# Charge, grease and one arginine: redesigning an antibody Fv against a RelE/ParE-family toxin

The target is a type II toxin-antitoxin system RelE/ParE-family toxin from *Collinsella tanakaei*. The binder is an antibody Fv, a heavy and a light variable domain. Both the structures and the effects on binding described here were computed, by a structure prediction model that scored the interface; nothing was measured.

Target sequence: MRAVFSDAAVEDLESIERYILSYRDEPFLERFEEGLAALVRSIAERPWSRPVYQFPPGAEPTMEYRSANTYNYKVFYRVDEPSDTVIVYRILHVRSDFTRVF

Starting antibody, heavy chain then light chain: VH: EVQLVESGGGVVQPGRSLRLSCAASGFLFELQAMHWVRQAPGKGLEWVAVIKRNSDTTYYADSVKGRFTISRDNSKSTLYLQMNNLRAEDTAVYYCARTLYYNSGSGGTKSSVLIYWGQGTLVTVSS VL: QSVLTQPPSVSAAPGQKVTISCSGSSSNIGKYGVSWYQQLPGTAPKLLIYDNSYRLSGIPDRFSGSKSGTSATLGITGLQTGDEADYYCGTDDSSGNRWVFGGGTKLTVL

This is the structural model for those sequences.
């Protein structure tokens, strides 16, 4: 499948880059970006192999999201079968409050 | 490893067209702002065009506006520069470059930097 | 004429110090972070410094940068013959959507 990114996911990545650069860690930024690219490729090749993320009861979003991790970040995505597309909705630090951002 | 490799340069006559390519690897290409920068022989760097993150939003230098088109194919992780109606003054080495954004100063002004560059491809426009 | 003004050339002996200026306006250098690029003969430009004074990892500390008002400065101490190159400043334009370079400065190490 092809991978596409929501506007929110694009902003998430920009925020992550600016955060890593605030600590002057360009070598880690490069490794993170390579790892993220590999994860997204893996998701696009096997979109159903990752678990559905289980939100706390009463905090479930209206849509179902699958998730996968690289480093300390979680990628939330959906599969759109009619378009043969994986849609990356969010890229968030694992310590984020996910219930506030869906 | 982040890599950018330009290709498609060559010798062309004035008025003709040429398409440059920049193959990218080691990052999520579609999520990055990408630039073309050129350098005429013996001259300085001249910014040419940008394509913004995850969109078709583009900006051009006045010297090329209406003649050049920056585009990309995210499925191939490839940046393009379509150059039409070429002129002698377009003779240059053409580089692709990748942008990062950061916050500058205590006020957090969003700024950019051209952090990674390709090796360049030479375009010669000659009769 | 480039939007950002640099001296066309500077020179100094090995082991000496040189500074390269970059003059702009309140709408570019005065607003956005400045970056500096080294271009060795026959090679692509390479980023040295961004956000006015931050050296990219792996760049020797004899390269330094600063900004005051609408001017930026690249400093190079302990000059080596391998530092002989063209140096460019760059920053966002007034809109924040485009890019501008200085005209470049040729450093000669004599």
């Amino acid at each position: 499948m092809r991978a596409v990114f929501s506007d929110a996911a694009v902003e998430d990545l920009e925020s992550i880059e600016r955060y890593i650069l605030s600590y002057r860690d360009e070598p880690f930024l490069e490794r993170f970006e390579e790892g993220l690219a590999a994860l997204v490729r893996s998701i696009a090749e096997r979109p159903w192999s990752r678990p559905v993320y289980q939100f706390p009861p009463g905090a479930e979003p209206t849509m179902e999201y699958r998730s996968a991790n690289t480093y300390n970040y979680k990628v939330f995505y959906r599969v759109d079968e009619p378009s043969d597309t994986v849609i990356v909705y969010r890229i968030l630090h694992v310590r984020s409050d996910f219930t506030r951002v869906f | 490893e982040v890599q950018l490799v330009e290709s498609g340069g060559g010798v062309v006559q004035p008025g003709r067209s040429l398409r440059l390519s920049c193959a990218a690897s080691g990052f999520l290409f579609e999520l990055q702002a990408m630039h073309w920068v050129r350098q005429a022989p013996g001259k300085g760097l001249e910014w040419v065009a940008v394509i913004k993150r995850n969109s078709d939003t583009t900006y051009y230098a006045d010297s090329v506006k209406g003649r050049f088109t920056i585009s990309r194919d995210n499925s191939k992780s490839t940046l393009y520069l379509q150059m039409n109606n070429l002129r002698a003054e377009d003779t240059a080495v053409y580089y692709c470059a990748r942008t990062l954004y950061y916050n500058s100063g205590s006020g957090g002004t969003k700024s950019s930097v051209l952090i990674y560059w390709g090796q360049g491809t030479l375009v010669t426009v000659s009769s | 004429q480039s939007v950002l003004t640099q001296p066309p050339s500077v020179s100094a002996a090995p082991g000496q110090k040189v500074t390269i200026s970059c003059s702009g306006s309140s709408s570019n250098i005065g607003k956005y972070g400045v970056s500096w690029y080294q271009q060795l003969p026959g090679t692509a430009p390479k980023l040295l410094i961004y956000d006015n004074s931050y050296r990219l990892s792996g760049i020797p500390d004899r390269f330094s940068g600063s900004k005051s008002g609408t001017s930026a400065t690249l400093g190079i101490t302990g000059l080596q013959t391998g530092d002989e190159a063209d140096y460019y400043c760059g920053t966002d334009d007034s809109s924040g959507n485009r890019w501008v370079f200085g005209g470049g400065t040729k450093l000669t190490v004599l």

Residues are numbered sequentially along each chain, not by an antibody scheme.

The site poses a mixed chemical problem. Target acids E14, E17, E30, E33 and E34 crowd around greasy residues such as F5, V10, L13, L21 and L29, with R18 as a basic spot among them. A binder has to answer the negative charge, cover the grease and still satisfy R18. In the starting model, heavy-chain R53, R98 and K110 faced the acids, heavy-chain L28 and L31 covered the grease, and the light chain sat mostly around target R24 and E26.

## 1. Heavy-chain N54T with light-chain S57D

Scoring N to T at heavy-chain position 54 together with S to D at light-chain position 57 suggests poorer predicted binding to the target. Heavy-chain N54, in CDR-H2, had used its side chain to hydrogen-bond to the backbone of target F5, and it lay against V10. Light-chain S57, in CDR-L2, had hydrogen-bonded to target E26 and rested on P27. The model could not place the mutant reliably, so its new contacts are unknown. A plausible reason is that D57 set a negative charge beside E26. The current lead was still the starting design.

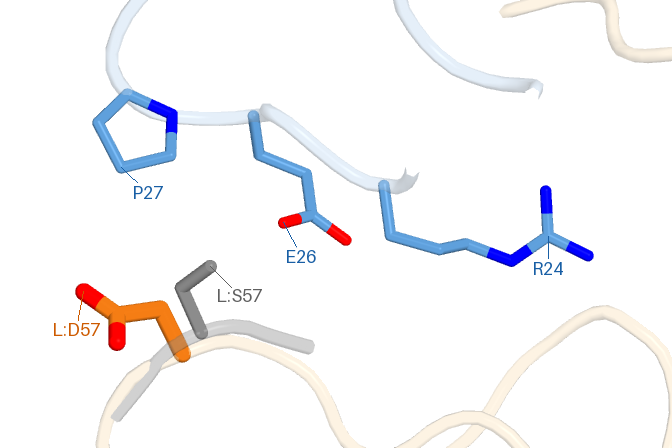
Light-chain S57D near target residues R24, E26 and P27, with the old side chain in gray, the new one in orange and the target in blue. The close-ups each come from a single predicted structure, whose polar contacts are dashed; only those that persist from model to model count as bonds in the text.

## 2. Heavy-chain Y102F with light-chain Y54T

With Y to F at heavy-chain position 102 and Y to T at light-chain position 54 in place, the binder is predicted to underperform the current lead. Heavy-chain Y102, in CDR-H3, had packed on target L21. Light-chain Y54, in CDR-L2, had done more: it hydrogen-bonded to E26 and to the backbone of R24, and packed on both residues. No dependable placement emerged for the mutant. Threonine is much smaller than tyrosine and probably could not cover the same ground, though the round does not separate the two mutations. The lead was unchanged.

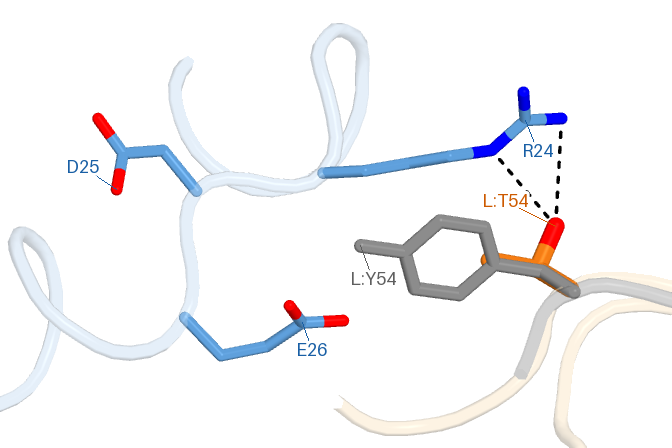
Light-chain Y54T near target residues R24, D25 and E26.

## 3. Heavy-chain T99E with heavy-chain N103Y

The variant with T to E at position 99 and N to Y at position 103, both in CDR-H3, engaged the target less strongly than the current lead did, by the model's prediction. Heavy-chain T99 had no steady contact with the target, while N103 hydrogen-bonded to R18. The mutant's pose was again too uncertain to read. Replacing a small polar side chain with a bulky aromatic one may have disturbed the contact with R18, but E99 could also have contributed. The starting design remained the lead.

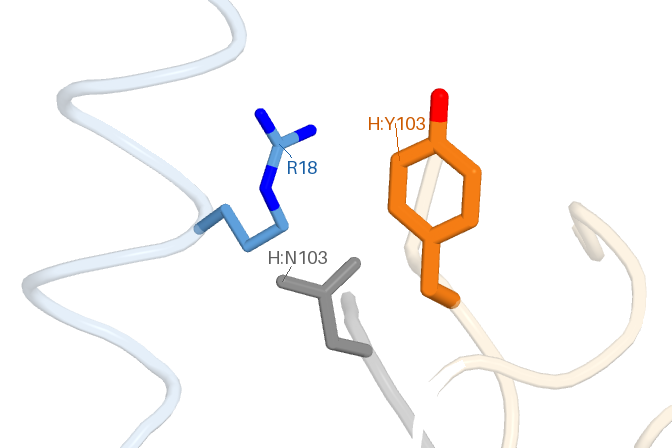
Heavy-chain N103Y near target residue R18.

## 4. Heavy-chain N103D with light-chain L56R

In comparison to the current lead, the binder carrying N to D at heavy-chain position 103 and L to R at light-chain position 56 shows a predicted gain in affinity for the target. In CDR-H3, the hydrogen bond from N103 to target R18 became a salt bridge from D103. In CDR-L2, L56 had packed on E26, whereas R56 only grazed it. Heavy-chain I115 now packed on E26 as well. Pairing an acid with R18 is the likeliest source of the gain, though R56 came along with it. This double mutant became the current lead.

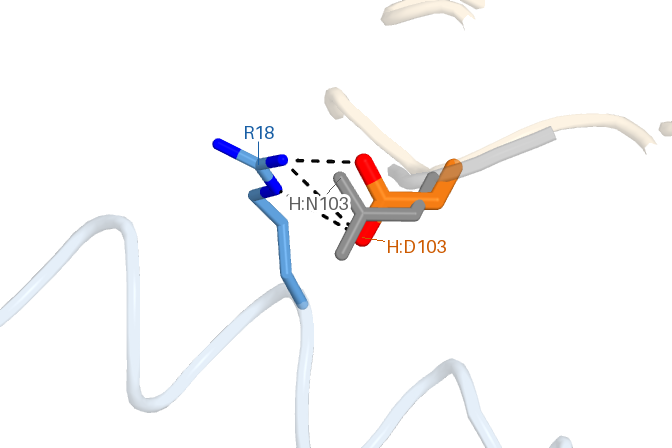
Heavy-chain N103D near target residue R18.

## 5. Heavy-chain Q32Y with heavy-chain Y101E

Per the model, Q to Y at position 32 and Y to E at position 101 probably enhance recognition of the target. In CDR-H1, Q32 had hydrogen-bonded to target E17; Y32 hydrogen-bonded to E33 instead. In CDR-H3, residue 101 made only glancing contact before and after. Other contacts disappeared: the backbone hydrogen bond from heavy-chain V2 to E34, the salt bridge from R53 to E17, and the packing of N54 on V10. The listed contacts therefore do not explain the improvement. Both mutations were carried forward into the new lead.

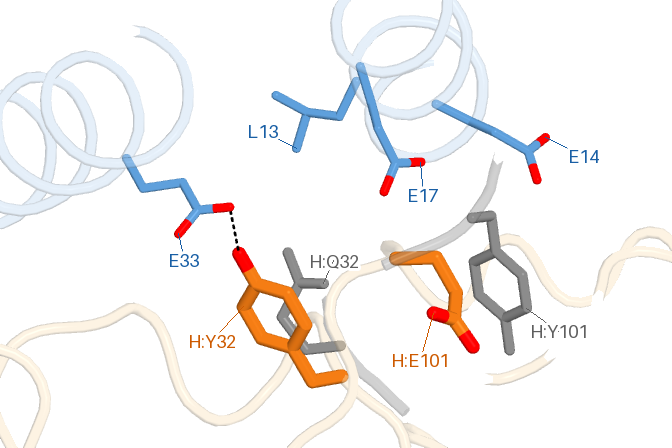
Heavy-chain Q32Y and Y101E near target residues L13, E14, E17 and E33.

## 6. Heavy-chain L31D, Y102N and K110G

The binder bearing L to D at position 31, Y to N at position 102 and K to G at position 110 is predicted to stick to the target far worse than the current lead. In the lead, L31 packed on target F5 and L13. Y102 packed on L13 and E17 and gave E17 a backbone hydrogen bond, and K110 formed a salt bridge with E17. The model found no reliable arrangement for the mutant. Glycine cannot replace lysine's positive charge opposite E17, which may account for part of the large loss; the three mutations cannot be untangled. The lead stood.

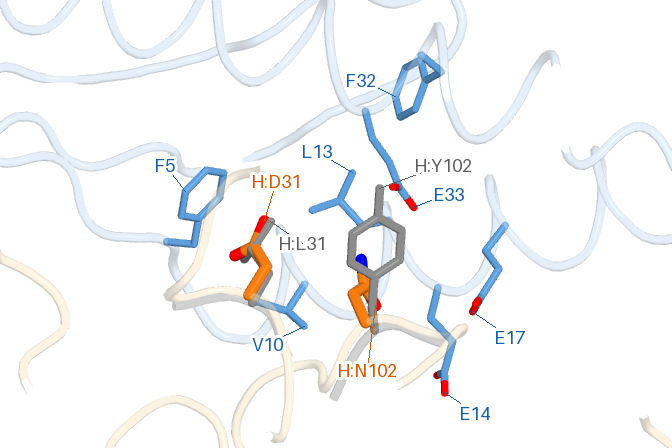
Heavy-chain Y102N and L31D near target residues F5, V10, L13, E14, E17, F32 and E33, with the variant laid onto the earlier design's pose.

## 7. Heavy-chain Y32F with light-chain R55K

Scoring Y to F at heavy-chain position 32 with R to K at light-chain position 55 suggests poorer predicted binding to the target. Y32 had hydrogen-bonded to E33; F32 packed on E17 and E33 without that bond. Light-chain residue 55, in CDR-L2, brushed E26 as either arginine or lysine. Heavy-chain L100 gained packing on L29, which evidently did not compensate. Phenylalanine lacks the hydroxyl that tyrosine can offer an acid, and that is the probable reason. The lead kept Y32 and R55.

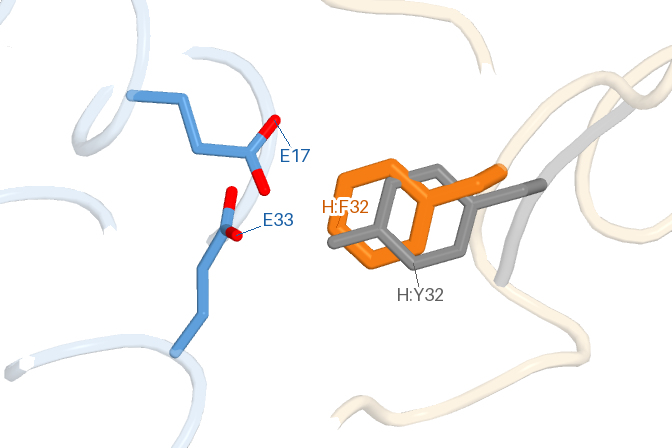
Heavy-chain Y32F near target residues E17 and E33.

## 8. Heavy-chain L31Q, T99A, S106D and G107T

With L to Q at position 31, T to A at position 99, S to D at position 106 and G to T at position 107 in place, the binder is predicted to outbind the current lead. Q31 kept the packing on target F5 but gave up L13. The three CDR-H3 mutations ended without steady target contacts. The antibody also shifted on the target: heavy-chain G26 formed a backbone-to-backbone hydrogen bond with E34, F27 packed on E33, and R98 formed a salt bridge with E17. In exchange, heavy-chain E30 left F5, and light-chain Y54 and S57 lost contacts with R24 and E26. The shift may underlie the gain, but no single mutation can be credited. All four entered the new lead.

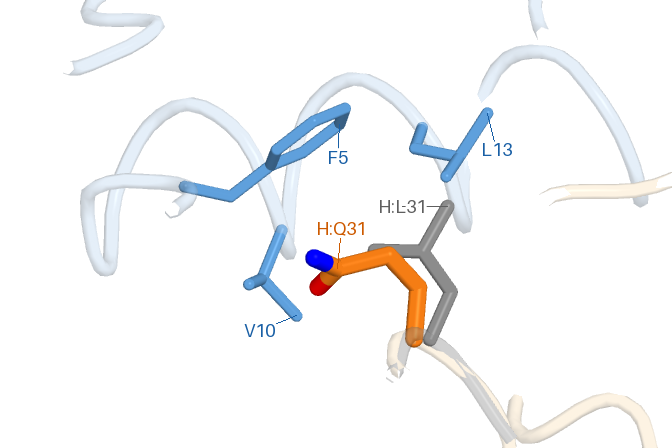
Heavy-chain L31Q near target residues F5, V10 and L13.

## 9. Heavy-chain L100V with heavy-chain Y116F

The variant with L to V at position 100 and Y to F at position 116, both in CDR-H3, engaged the target far less strongly than the current lead did, according to the model. L100 had packed on E17, and V100 scarcely reached it. Y116 had packed on L29, E30 and E33, but F116 kept only L29. Light-chain R56 gained a salt bridge with E26, while light-chain Y50 and Y54 came away from S22 and G58 lost a backbone hydrogen bond with D25. Valine's shorter side chain may explain the weaker contact at E17. The lead was not replaced.

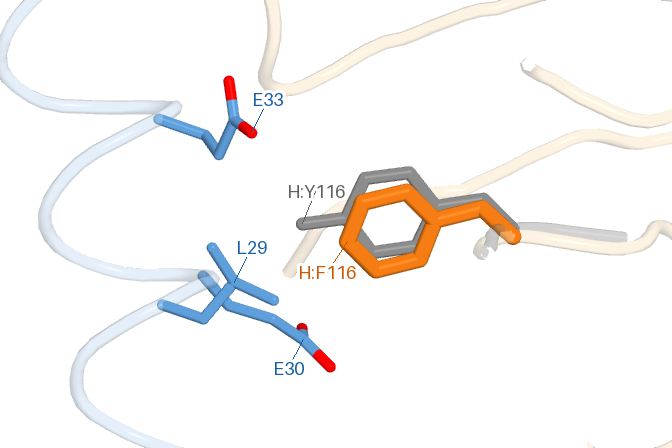
Heavy-chain Y116F near target residues L29, E30 and E33.

## 10. Heavy-chain L100F with light-chain D51S and S57H

In comparison to the current lead, the binder carrying L to F at heavy-chain position 100, with D to S at position 51 and S to H at position 57 of the light chain, shows a large predicted loss of affinity for the target. F100 packed on both E17 and L21, so that contact grew. In CDR-L2, however, D51 had formed a salt bridge with R18, and S51 touched nothing steadily. S57 had bonded to the backbones of L21 and R24; H57 moved to E26 and P27. The pose shifted, and heavy-chain F27, R98 and Y102 lost contacts too. Losing the negative charge opposite R18 is a reasonable partial explanation. The lead stayed put.

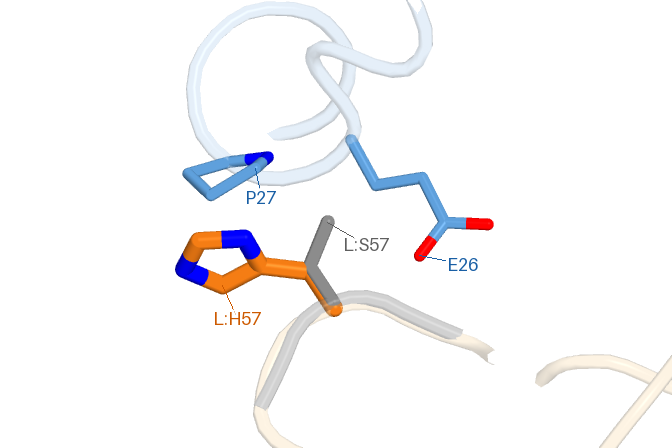
Light-chain S57H near target residues E26 and P27, with the old binder laid onto the new pose.

## 11. Heavy-chain F27W with light-chain Y50R, D51S and S57T

Per the model, F to W at heavy-chain position 27, combined with Y to R at position 50, D to S at position 51 and S to T at position 57 of the light chain, probably impairs recognition of the target severely. Heavy-chain F27 had packed on E33. Light-chain Y50 had packed on L21 and S22 and hydrogen-bonded to S22 and the backbone of R18. D51 and S57 held the contacts described in the previous round. The mutant had no trustworthy pose. R50 would bring positive charge close to R18, a likely source of repulsion, but four mutations changed together. The lead was retained.

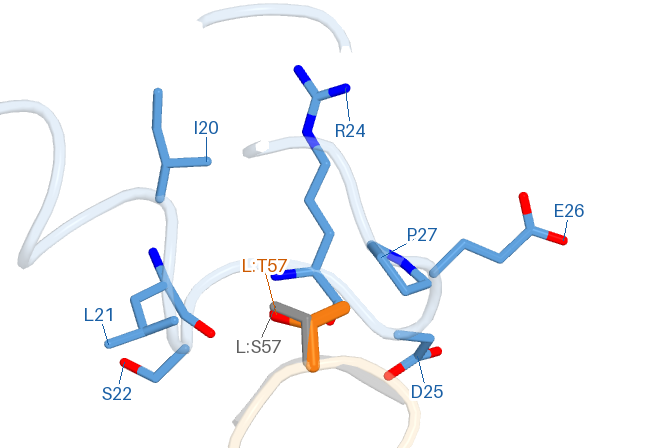
Light-chain S57T near target residues I20, L21, S22, R24, D25, E26 and P27, with the variant laid onto the earlier design's pose.

## 12. Heavy-chain L100I and G105Q with light-chain Y50H and S57N

The binder bearing L to I at position 100 and G to Q at position 105 of the heavy chain, with Y to H at position 50 and S to N at position 57 of the light chain, is predicted to stick to the target worse than the current lead. I100 only skimmed E17, and residue 105 brushed R18 as before. H50 still packed on L21 but lost tyrosine's hydrogen bonds to S22 and the R18 backbone. N57 kept its bond to the R24 backbone but not the one with L21. New polar contacts from heavy-chain Y116 to E33 and light-chain R56 to E26 did not offset this. Histidine's smaller side chain may reach less of the site. The lead was unaltered.

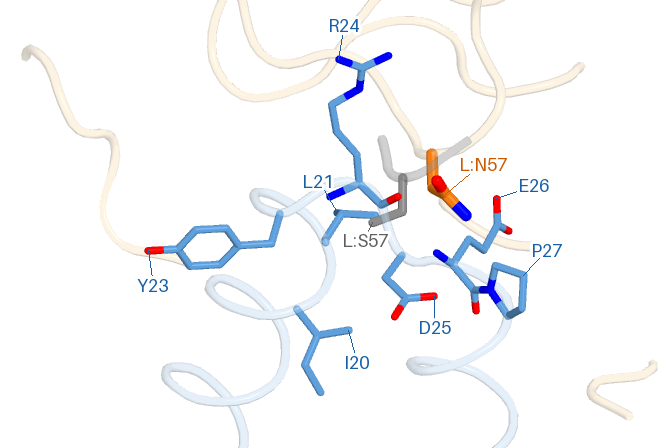
Light-chain S57N near target residues I20, L21, Y23, R24, D25, E26 and P27.

## 13. Heavy-chain D103R and S111Q with light-chain Y54E

Scoring D to R at position 103 and S to Q at position 111 of the heavy chain, with Y to E at light-chain position 54, suggests better predicted binding to the target. By this stage D103 touched R18 only through a backbone hydrogen bond. R103 kept that bond and added a salt bridge with E11. Residue 111 had no steady contact in either form, and light-chain E54 merely brushed R18 and S22, where Y54 had packed on S22. Heavy-chain Y116 gained a hydrogen bond to E33. The new pairing of opposite charges at E11 probably helped, though the mutations were not tested apart. All three joined the lead.

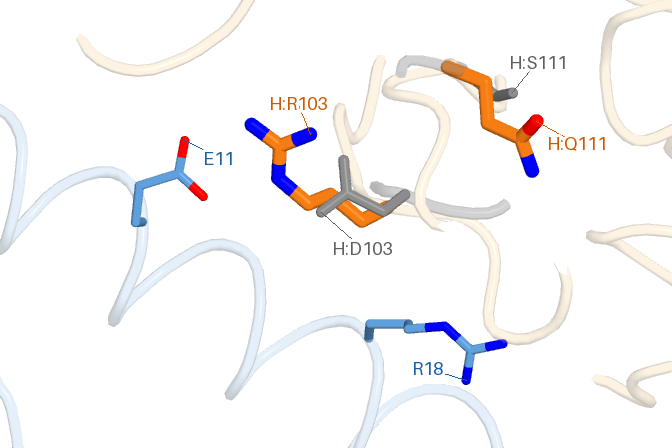
Heavy-chain D103R and S111Q near target residues E11 and R18.

## 14. Heavy-chain L100H with heavy-chain K110E

With L to H at position 100 and K to E at position 110 in place, the binder is predicted to underperform the current lead by a wide margin. K110 had formed salt bridges with E11 and E14, and L100 had packed on E17. In the mutant's model the antibody sat differently: H100 contacted D80, E81 and P82, while E110 hydrogen-bonded to T62 and packed on M63. Reversing the charge at position 110 would set acid against acid at the original site, which may have favored the move. The lead kept L100 and K110.

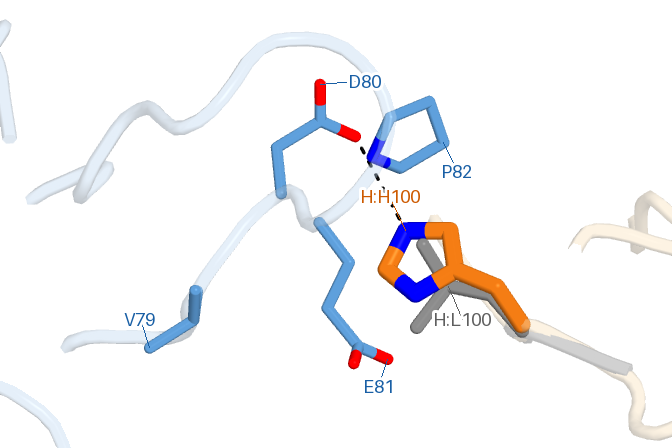
Heavy-chain L100H near target residues V79, D80, E81 and P82, with the old binder laid onto the new pose.

## 15. Heavy-chain N54D with light-chain N97D

The variant with N to D at heavy-chain position 54 and N to D at light-chain position 97, in CDR-L3, engaged the target about as strongly as the current lead did, in the model's estimate. Neither position had a steady target contact before or after, which fits the small effect. Elsewhere, heavy-chain V2 gained packing on E33, Y116 lost its hydrogen bond to E33, and light-chain Y50 lost packing on R18. The mutations were not carried forward.

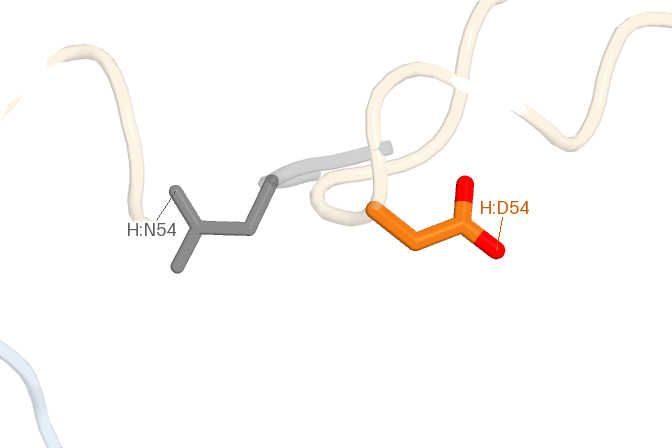
Heavy-chain N54D, with no target residue close enough to be drawn.

## The final design

The overall best was the lead set in round 13, predicted to bind far better than the starting antibody.

Final antibody, heavy chain then light chain: VH: EVQLVESGGGVVQPGRSLRLSCAASGFLFEQYAMHWVRQAPGKGLEWVAVIKRNSDTTYYADSVKGRFTISRDNSKSTLYLQMNNLRAEDTAVYYCARALEYRSGDTGTKQSVLIYWGQGTLVTVSS VL: QSVLTQPPSVSAAPGQKVTISCSGSSSNIGKYGVSWYQQLPGTAPKLLIYDNSERRSGIPDRFSGSKSGTSATLGITGLQTGDEADYYCGTDDSSGNRWVFGGGTKLTVL

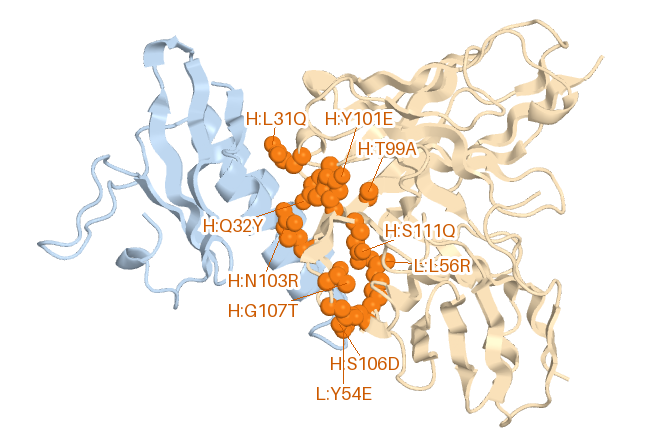
The whole final complex, with the target in pale blue, the binder in pale orange and the side chains that differ from the start as orange spheres.

## What this target wants from a binder

The predictions favor positive charge from CDR-H3 against the target's acids. In the final model, heavy-chain K110 pairs with E11 and E14, R103 with E11, and R98 with E33. Both rounds that replaced K110 fared far worse, although other mutations were present. Position 103 accepted aspartate in an earlier pose and arginine later, so the best charge there depends on which target residue it faces.

R18 calls for the opposite treatment. Light-chain D51 pairs with it, and both rounds with D51S lost heavily. Beside it, light-chain Y50 looks worth keeping, since arginine and histidine both appeared in losing rounds.

Heavy-chain Y32 is best kept as a tyrosine that can hydrogen-bond to the acids; its exchange for phenylalanine is the clearer case, because the accompanying mutation barely altered its own contact. Y116 may matter similarly, but it was changed only alongside L100. At position 100, leucine is favored: valine, isoleucine, phenylalanine and histidine all came in losing combinations. Heavy-chain L28 covers the greasy patch of F5, L36, A37 and V40 and was never varied, while position 31 tolerated glutamine.

Light-chain S57 is best left small and unchanged, as aspartate, histidine, threonine and asparagine all appeared in losing rounds. The things to avoid are removing or reversing the charge at K110, taking the acid away from R18, and trimming L100. Because most mutations were tested in groups, these are leanings of the model, not proven rules.